The binder covers the C-terminal stretch of an OsmC-like protein from Microbacterium, together with a neighboring patch of strand and loop. The stretch is extended, offering backbone groups for strand pairing and a mix of hydrophobic and charged side chains.

Target sequence: MTLGTHHYALRTTWTGNRGTGTSGYRDYDRASTVSVEGKPDLLASSDKPFRGDPTRWNPEDMLLAALSECHLLSYLHACVTAGVVVVDYRDEATGTMQEDGRGGGAFTEVTLHPVVTIAEESMRAAAEAAHAQANAWCFIANSVSFPVHHEATILVADPVVHRA

Starting binder, a 76-residue minibinder: SKNKKVDYEVIFYKVGGKIKAVRVVFDEDAKPTKEDLKEVAKNVLKLVRKLKKKYKGNEVLERVEKMLEAYLKANQ

In silico complex, binder last:
């Protein structure tokens, strides 16, 4: 009986108080620090259209990052289970957030664009199928209310064989 | 083989001209002994060291070299 319940905690601290608090919409910065014990801090802000610092993480990029990372980890696991050797992986994740005209909004979709390089052509079919398994296993994809799609590419590495 | 060598291949997987992985692949029916694995490790280590000269600064070759050295030290 090892089905686990896992607990997470973090701290977000506003660091953008110029000295007058939220006295006006243009009178404070949106900078913050997100902290988890034992981890590097995340420097965060709102997205640039919302008066944030574009050199910092924004909540929308953080959500995309969580989805992309979760798929990566779930995919590597699915590949091990299926006998697929992955030798390289990258993802170009995209998503759409729609404002509601009342100061709020929501994501309507995210699409992952994994580019996976596998060791051998014979593994291609299993490597393709592993994306569906990864999506089913991914905790973050299971936790959002919008569809998380994937449009994957499978490449095969260039082997250099030395026979002993 | 008369020398009790186990047949195997060492495969270096390149992506964009960089080595990204190394696998040692034995024949399907091979049953390498602990001594076979030590000999394979020694041979792979020599090959990795040669390839480090061609692929300077390659992180995979560095990691594999370190792993093989640790394995051989632990299994003297």
């Amino acid at each position: 009986m090892t089905l686990g319940t896992h607990h997470y905690a973090l701290r977000t601290t506003w660091t953008g108080n110029r000295g007058t608090g939220t006295s006006g919409y243009r009178d404070y910065d949106r900078a913050s620090t997100v902290s988890v014990e034992g981890k590097p801090d995340l420097l965060a802000s709102s997205d640039k259209p919302f008066r944030g610092d574009p050199t910092r993480w924004n909540p929308e990029d953080m959500l995309l990052a969580a989805l992309s990372e979760c798929h990566l980890l779930s995919y590597l696991h699915a590949c091990v289970t299926a006998g697929v050797v992955v030798v390289d992986y990258r993802d170009e994740a995209t998503g759409t957030m729609q404002e509601d005209g009342r100061g709020g909004g929501a994501f309507t979709e995210v699409t992952l664009h994994p580019v996976v390089t596998i060791a051998e052509e014979s593994m291609r079919a299993a490597a393709e199928a592993a994306h569906a398994q990864a999506n089913a296993w991914c905790f973050i994809a299971n936790s959002v209310s919008f569809p998380v799609h994937h449009e994957a590419t499978i490449l095969v590495a260039d082997p250099v064989v030395h026979r002993a | 083989s008369k020398n009790k060598k186990v047949d195997y291949e060492v495969i270096f997987y390149k992506v964009g001209g960089k080595i990204k992985a190394v696998r040692v692949v034995f024949d399907e029916d091979a049953k390498p002994t602990k001594e076979d694995l030590k000999e394979v490790a020694k041979n792979v280590l020599k090959l990795v060291r040669k390839l480090k000269k061609k692929y300077k600064g390659n992180e995979v070759l560095e990691r594999v070299e370190k792993m093989l050295e640790a394995y051989l030290k632990a299994n003297q």

The binder's first strand pairs with target Asp158 through Ala164, its second strand lies against target Val85, Val87 and Asp88, and its first helix reaches target His162. Residues numbered 85 or higher are always the target's, and lower numbers are the binder's. All structures and rankings here come from computation, and no affinity has been measured. Each variant is compared with the parent sequence, the best design up to that point.

Y8F changes a first-strand tyrosine that rests against target Ala164 and shares a backbone hydrogen bond with it. The variant ranks about level with the parent sequence. Phenylalanine keeps both interactions, so the hydroxyl appears dispensable in this background, although binder Asp27 loses its salt bridge to target Arg163.

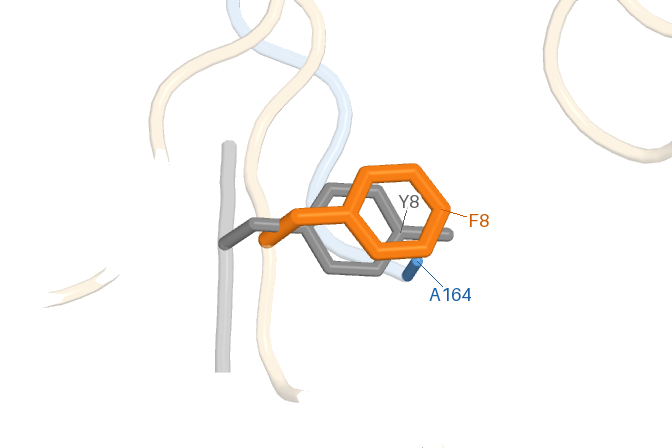
Y8F beside target Ala164, with the old side chain in gray, the new one in orange and target residues in blue. Dashes in these pictures mark polar contacts in a single prediction; the text counts only contacts that most of the models share.

Binder Phe12, further along that strand, hydrogen-bonds through its backbone to target Val160 and touches His162. The change F12Y is predicted to be tolerated, with no gain. The backbone bond stays while the ring contact shifts from His162 to Val160, perhaps an even trade.

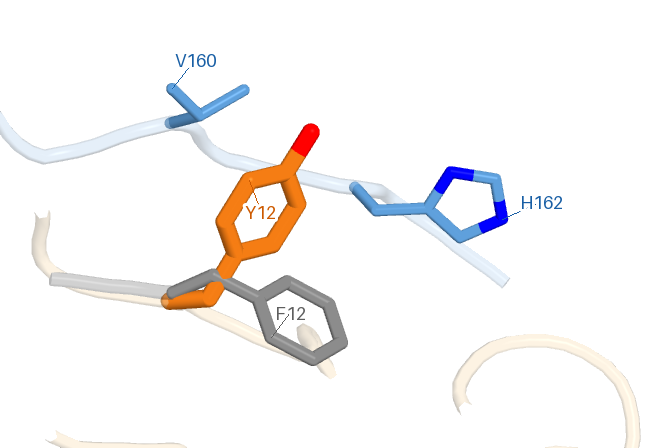
F12Y with target Val160 and His162.

E9R reverses the charge of a first-strand glutamate that touches target Val161 and forms a salt bridge with Arg163. The ranking is essentially unchanged. Arginine still contacts both residues, but puts a positive charge near Arg163, and the Asp27 bridge to that residue also disappears. Long, flexible side chains may be able to soften the repulsion, and the glutamate's bridge may have been worth little.

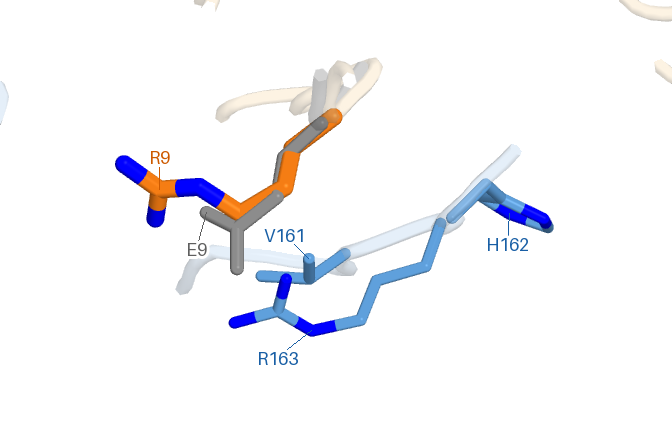
E9R with target Val161, His162 and Arg163.

On the second strand, binder Lys20 lies against target Val87 and Asp88 and pairs with the latter's charge. With K20Y, the design ranks far worse. No reliable bound arrangement is predicted, so new contacts cannot be described. Losing the positive charge, adding a bulky ring, or both could be responsible.

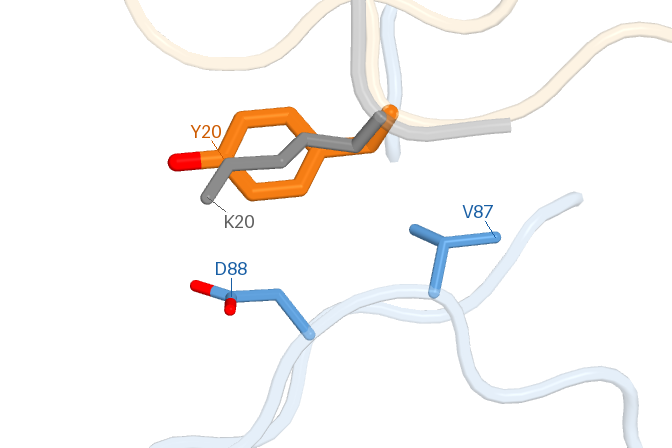
K20Y with target Val87 and Asp88.

E9D shortens the glutamate that meets target Val161 and Arg163 by one methylene. This variant ranks higher and becomes the parent sequence. Aspartate keeps the Val161 contact and the salt bridge, while otherwise lying less closely against Arg163. Elsewhere, binder Lys14 gains contact with Val160 and Lys20 loses contact with Val87. Since charge reversal was tolerated, charge alone is an unlikely explanation, and the shorter side chain may simply fit better between the paired strands' other side chains.

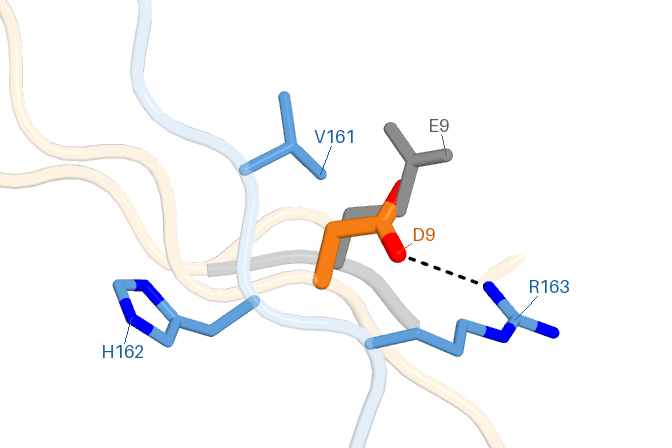
E9D with target Val161, His162 and Arg163.

I11V removes a methyl group from a first-strand residue that sits against target Pro159 and Val161. It ranks much like the parent sequence. Valine reaches both partners, suggesting that either branched hydrophobic residue can cover this spot.

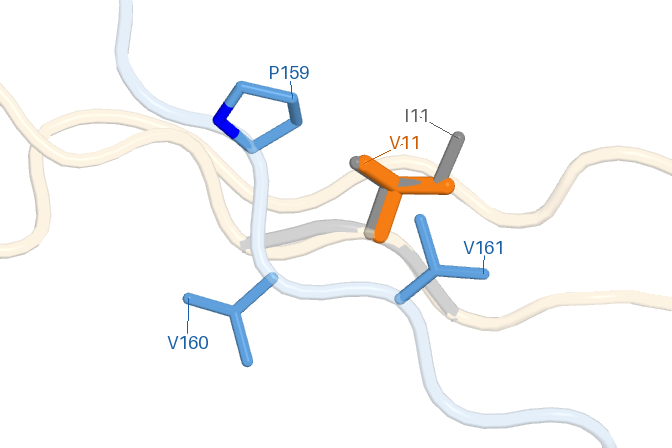
I11V with target Pro159, Val160 and Val161.

In the parent sequence, Val15 on the first strand touches target Thr117 and Ala157. Replacing it through V15T is predicted to be damaging. Threonine retains Thr117 but loses Ala157, while binder Lys20 regains Val87. The two side chains have similar shapes, so the likely cost is a hydroxyl where a methyl group suited the surface.

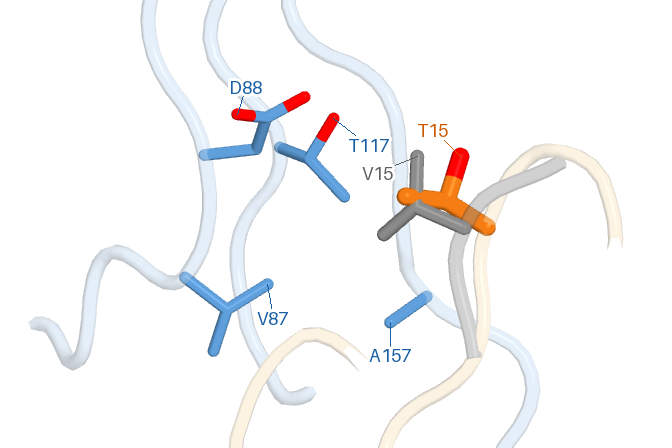
V15T with target Val87, Asp88, Thr117 and Ala157.

K14R changes a first-strand lysine that contacts target Asp158 and Val160 and makes a backbone hydrogen bond to Asp158. The change is predicted to be advantageous and is carried forward alongside E9D. Arginine preserves these interactions and adds a salt bridge to Asp158. Its longer reach and broad guanidinium group probably meet the carboxylate more readily than lysine's amine does.

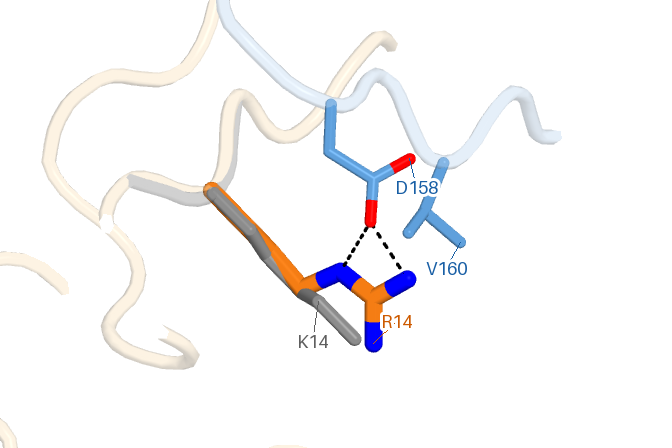
K14R with target Asp158 and Val160.

Y8F is now made in the parent sequence carrying Asp9 and Arg14, where Tyr8 still touches target Ala164 and bonds to its backbone. Here the variant ranks lower. Phenylalanine again keeps both interactions, so the contacts do not explain the drop. A change tolerated in one background need not be tolerated in another.

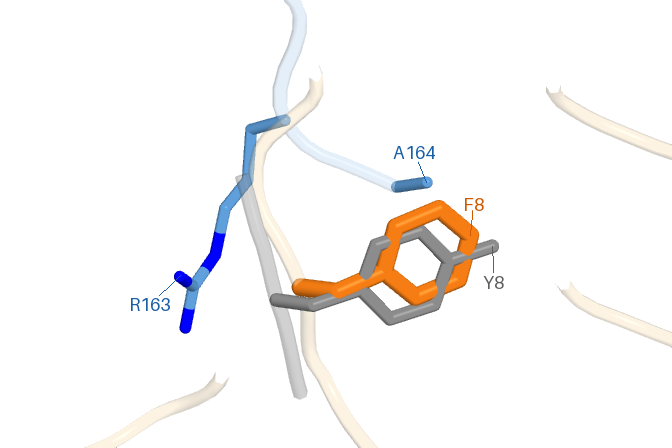
Y8F with target Arg163 and Ala164.

F12I puts a branched aliphatic side chain in place of the ring that touches target His162, at the position backbone-bonded to Val160. It ranks worse than the parent sequence. The backbone bond survives, but the side chain makes no steady target contact. Both phenylalanine and tyrosine reach the target from here, which suggests that an aromatic ring's size is useful.

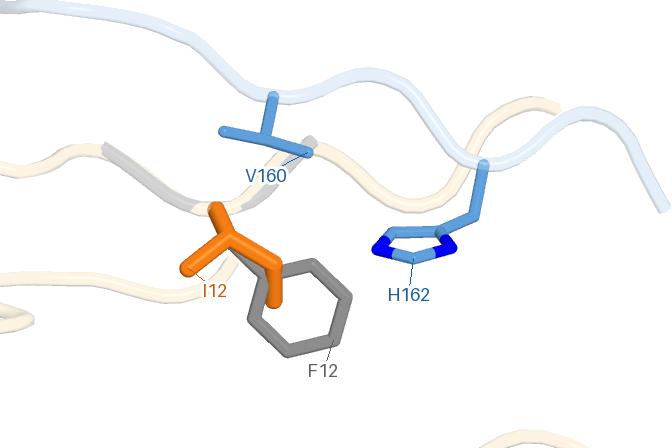
F12I with target Val160 and His162.

Binder Val10 meets the target only through a backbone hydrogen bond with His162. The V10L variant ranks lower. That bond remains and no contact is added, leaving the cause unclear. Leucine may fit the binder's own structure less well, as it favors strands less than valine does.

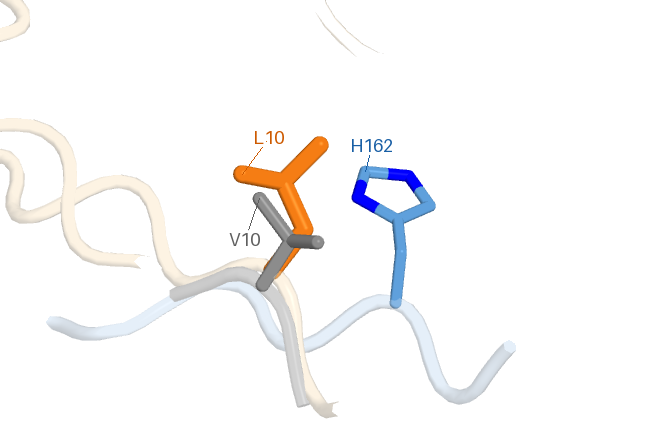
V10L with target His162.

L51Y changes a first-helix leucine that has no steady contact with the target. The result ranks better, and Tyr51 joins the parent sequence. The tyrosine lies against target His162 and hydrogen-bonds to it. A longer aromatic side chain with a polar tip seems well suited to reaching this histidine, which offers both a flat ring and hydrogen-bonding nitrogens.

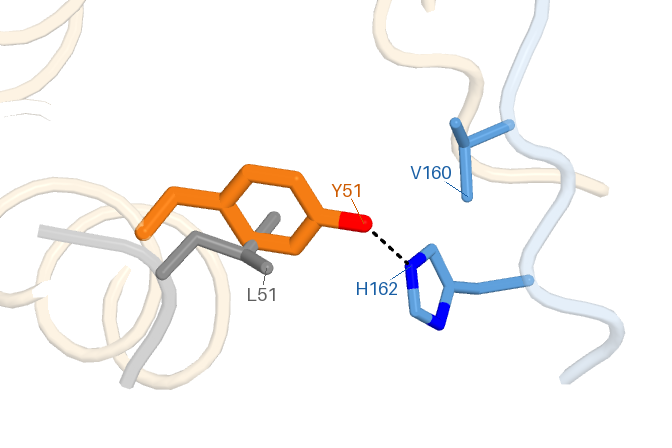
L51Y with target Val160 and His162.

D29G removes the side chain of a binder loop residue that makes no lasting target contact. The ranking holds about steady. Glycine makes no contact either, consistent with a position outside the interface.

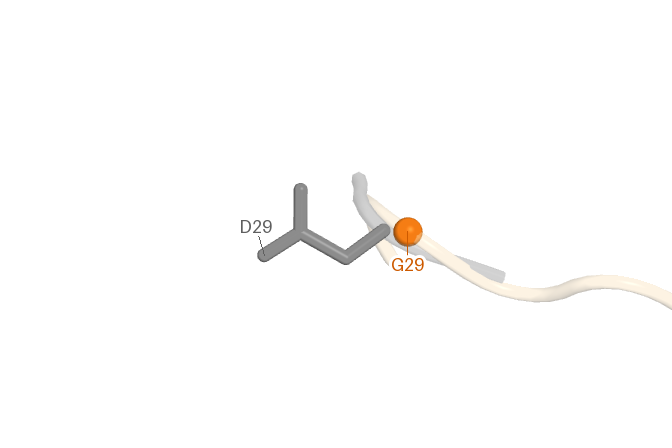
D29G, with no target residue close enough to be drawn.

Binder Asn43, in the first helix, likewise has no regular partner on the target. N43Y is predicted to be tolerated, and the parent sequence stays as it is. The new ring touches target Ala164, but a contact with this small residue at the end of the chain apparently adds little.

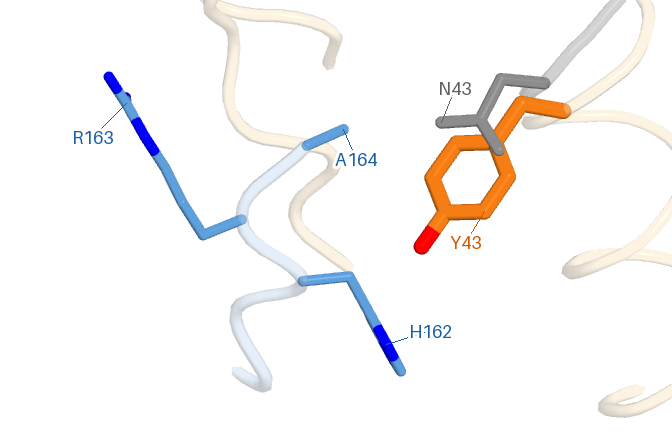
N43Y with target His162, Arg163 and Ala164.

R14N replaces the arginine that touches target Val160 and engages Asp158 through side-chain contact, a salt bridge and a backbone bond. This change is predicted to be damaging. Asparagine keeps the backbone bond and still touches Asp158, but loses the salt bridge and Val160. Taken with the lysine result, this suggests that both length and a well-placed positive charge count here.

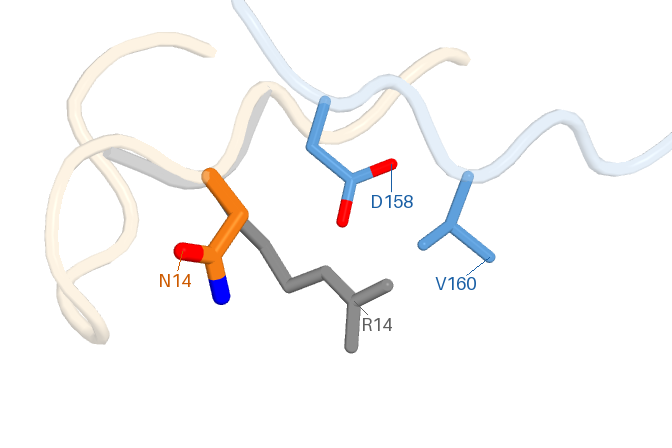
R14N with target Asp158 and Val160.

Y13L changes a first-strand tyrosine that spans target Val87, Ala119, Ala157 and Pro159. The variant ranks neither clearly higher nor lower. Leucine keeps all but Val87, and binder Lys20 lies less closely against Asp88. Meanwhile, binder Arg23 gains contact with Ala119 and Lys4 hydrogen-bonds to the Ala164 backbone. These gains may offset the losses, and the mostly nonpolar patch seems to accept an aliphatic side chain.

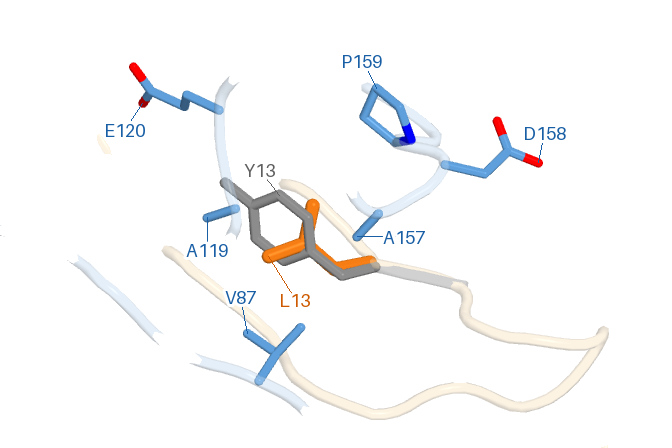
Y13L with target Val87, Ala119, Glu120, Ala157, Asp158 and Pro159.

Binder Leu47 extends from the first helix to touch target His162. Shortening it with L47A makes the design rank far lower. Alanine still contacts His162, but binder Tyr51 loses its hydrogen bond to that residue and picks up a contact with Val160. The Ile11 contact with Val161 and the Asp27 bridge to Arg163 also go. Such scattered effects suggest that leucine's bulk supports the arrangement of helix and strand against the target.

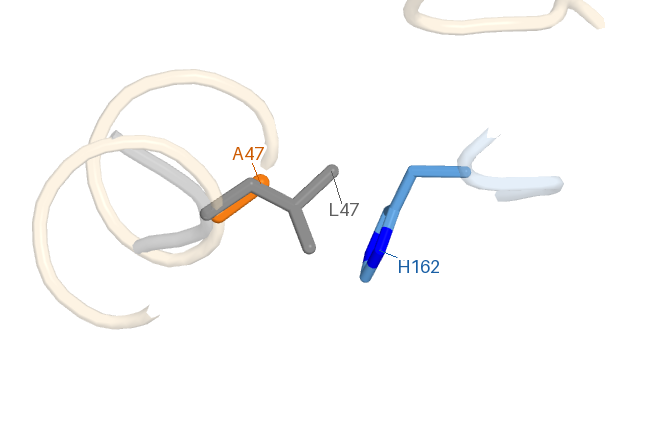
L47A with target His162.

The best design overall carries E9D, K14R and L51Y. It ranks far better than the starting binder, and its interface is predicted with confidence.

Final sequence: SKNKKVDYDVIFYRVGGKIKAVRVVFDEDAKPTKEDLKEVAKNVLKLVRKYKKKYKGNEVLERVEKMLEAYLKANQ

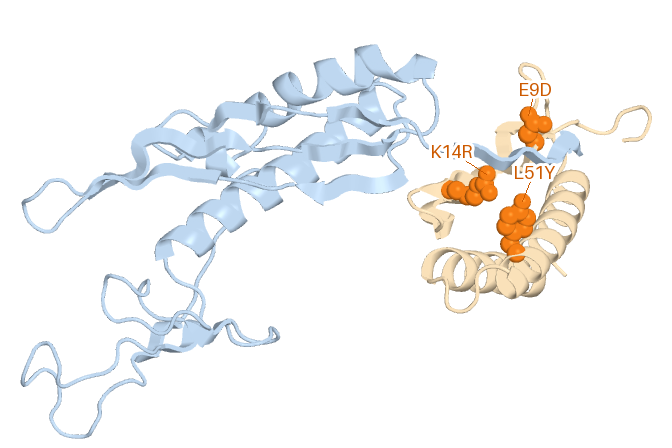
The final complex, with the target in pale blue, the binder in pale orange and the side chains that differ from the start as orange spheres.

For this target, the predictions favor a binder strand whose positions 8, 10, 12 and 14 pair with the backbone of target Ala164, His162, Val160 and Asp158. Along it, they favor tyrosine at 8, valine at 10, an aromatic ring at 12 and arginine at 14 to meet Asp158. A short acidic residue at 9 suits Arg163, which also pairs with binder Asp7 and Asp27 in the final model. Hydrophobic residues at 11, 13 and 15 cover the surface around target Pro159, Val161, Ala119 and Thr117, with some freedom of size at 11 and 13. Beyond that strand, the models favor lysine at 20 facing Asp88, and leucine at 47 with tyrosine at 51 around His162.

The changes most strongly disfavored are tyrosine at 20 and alanine at 47. The predictions also argue against leucine at 10, isoleucine at 12, asparagine at 14, threonine at 15 and, once Asp9 and Arg14 are present, phenylalanine at 8.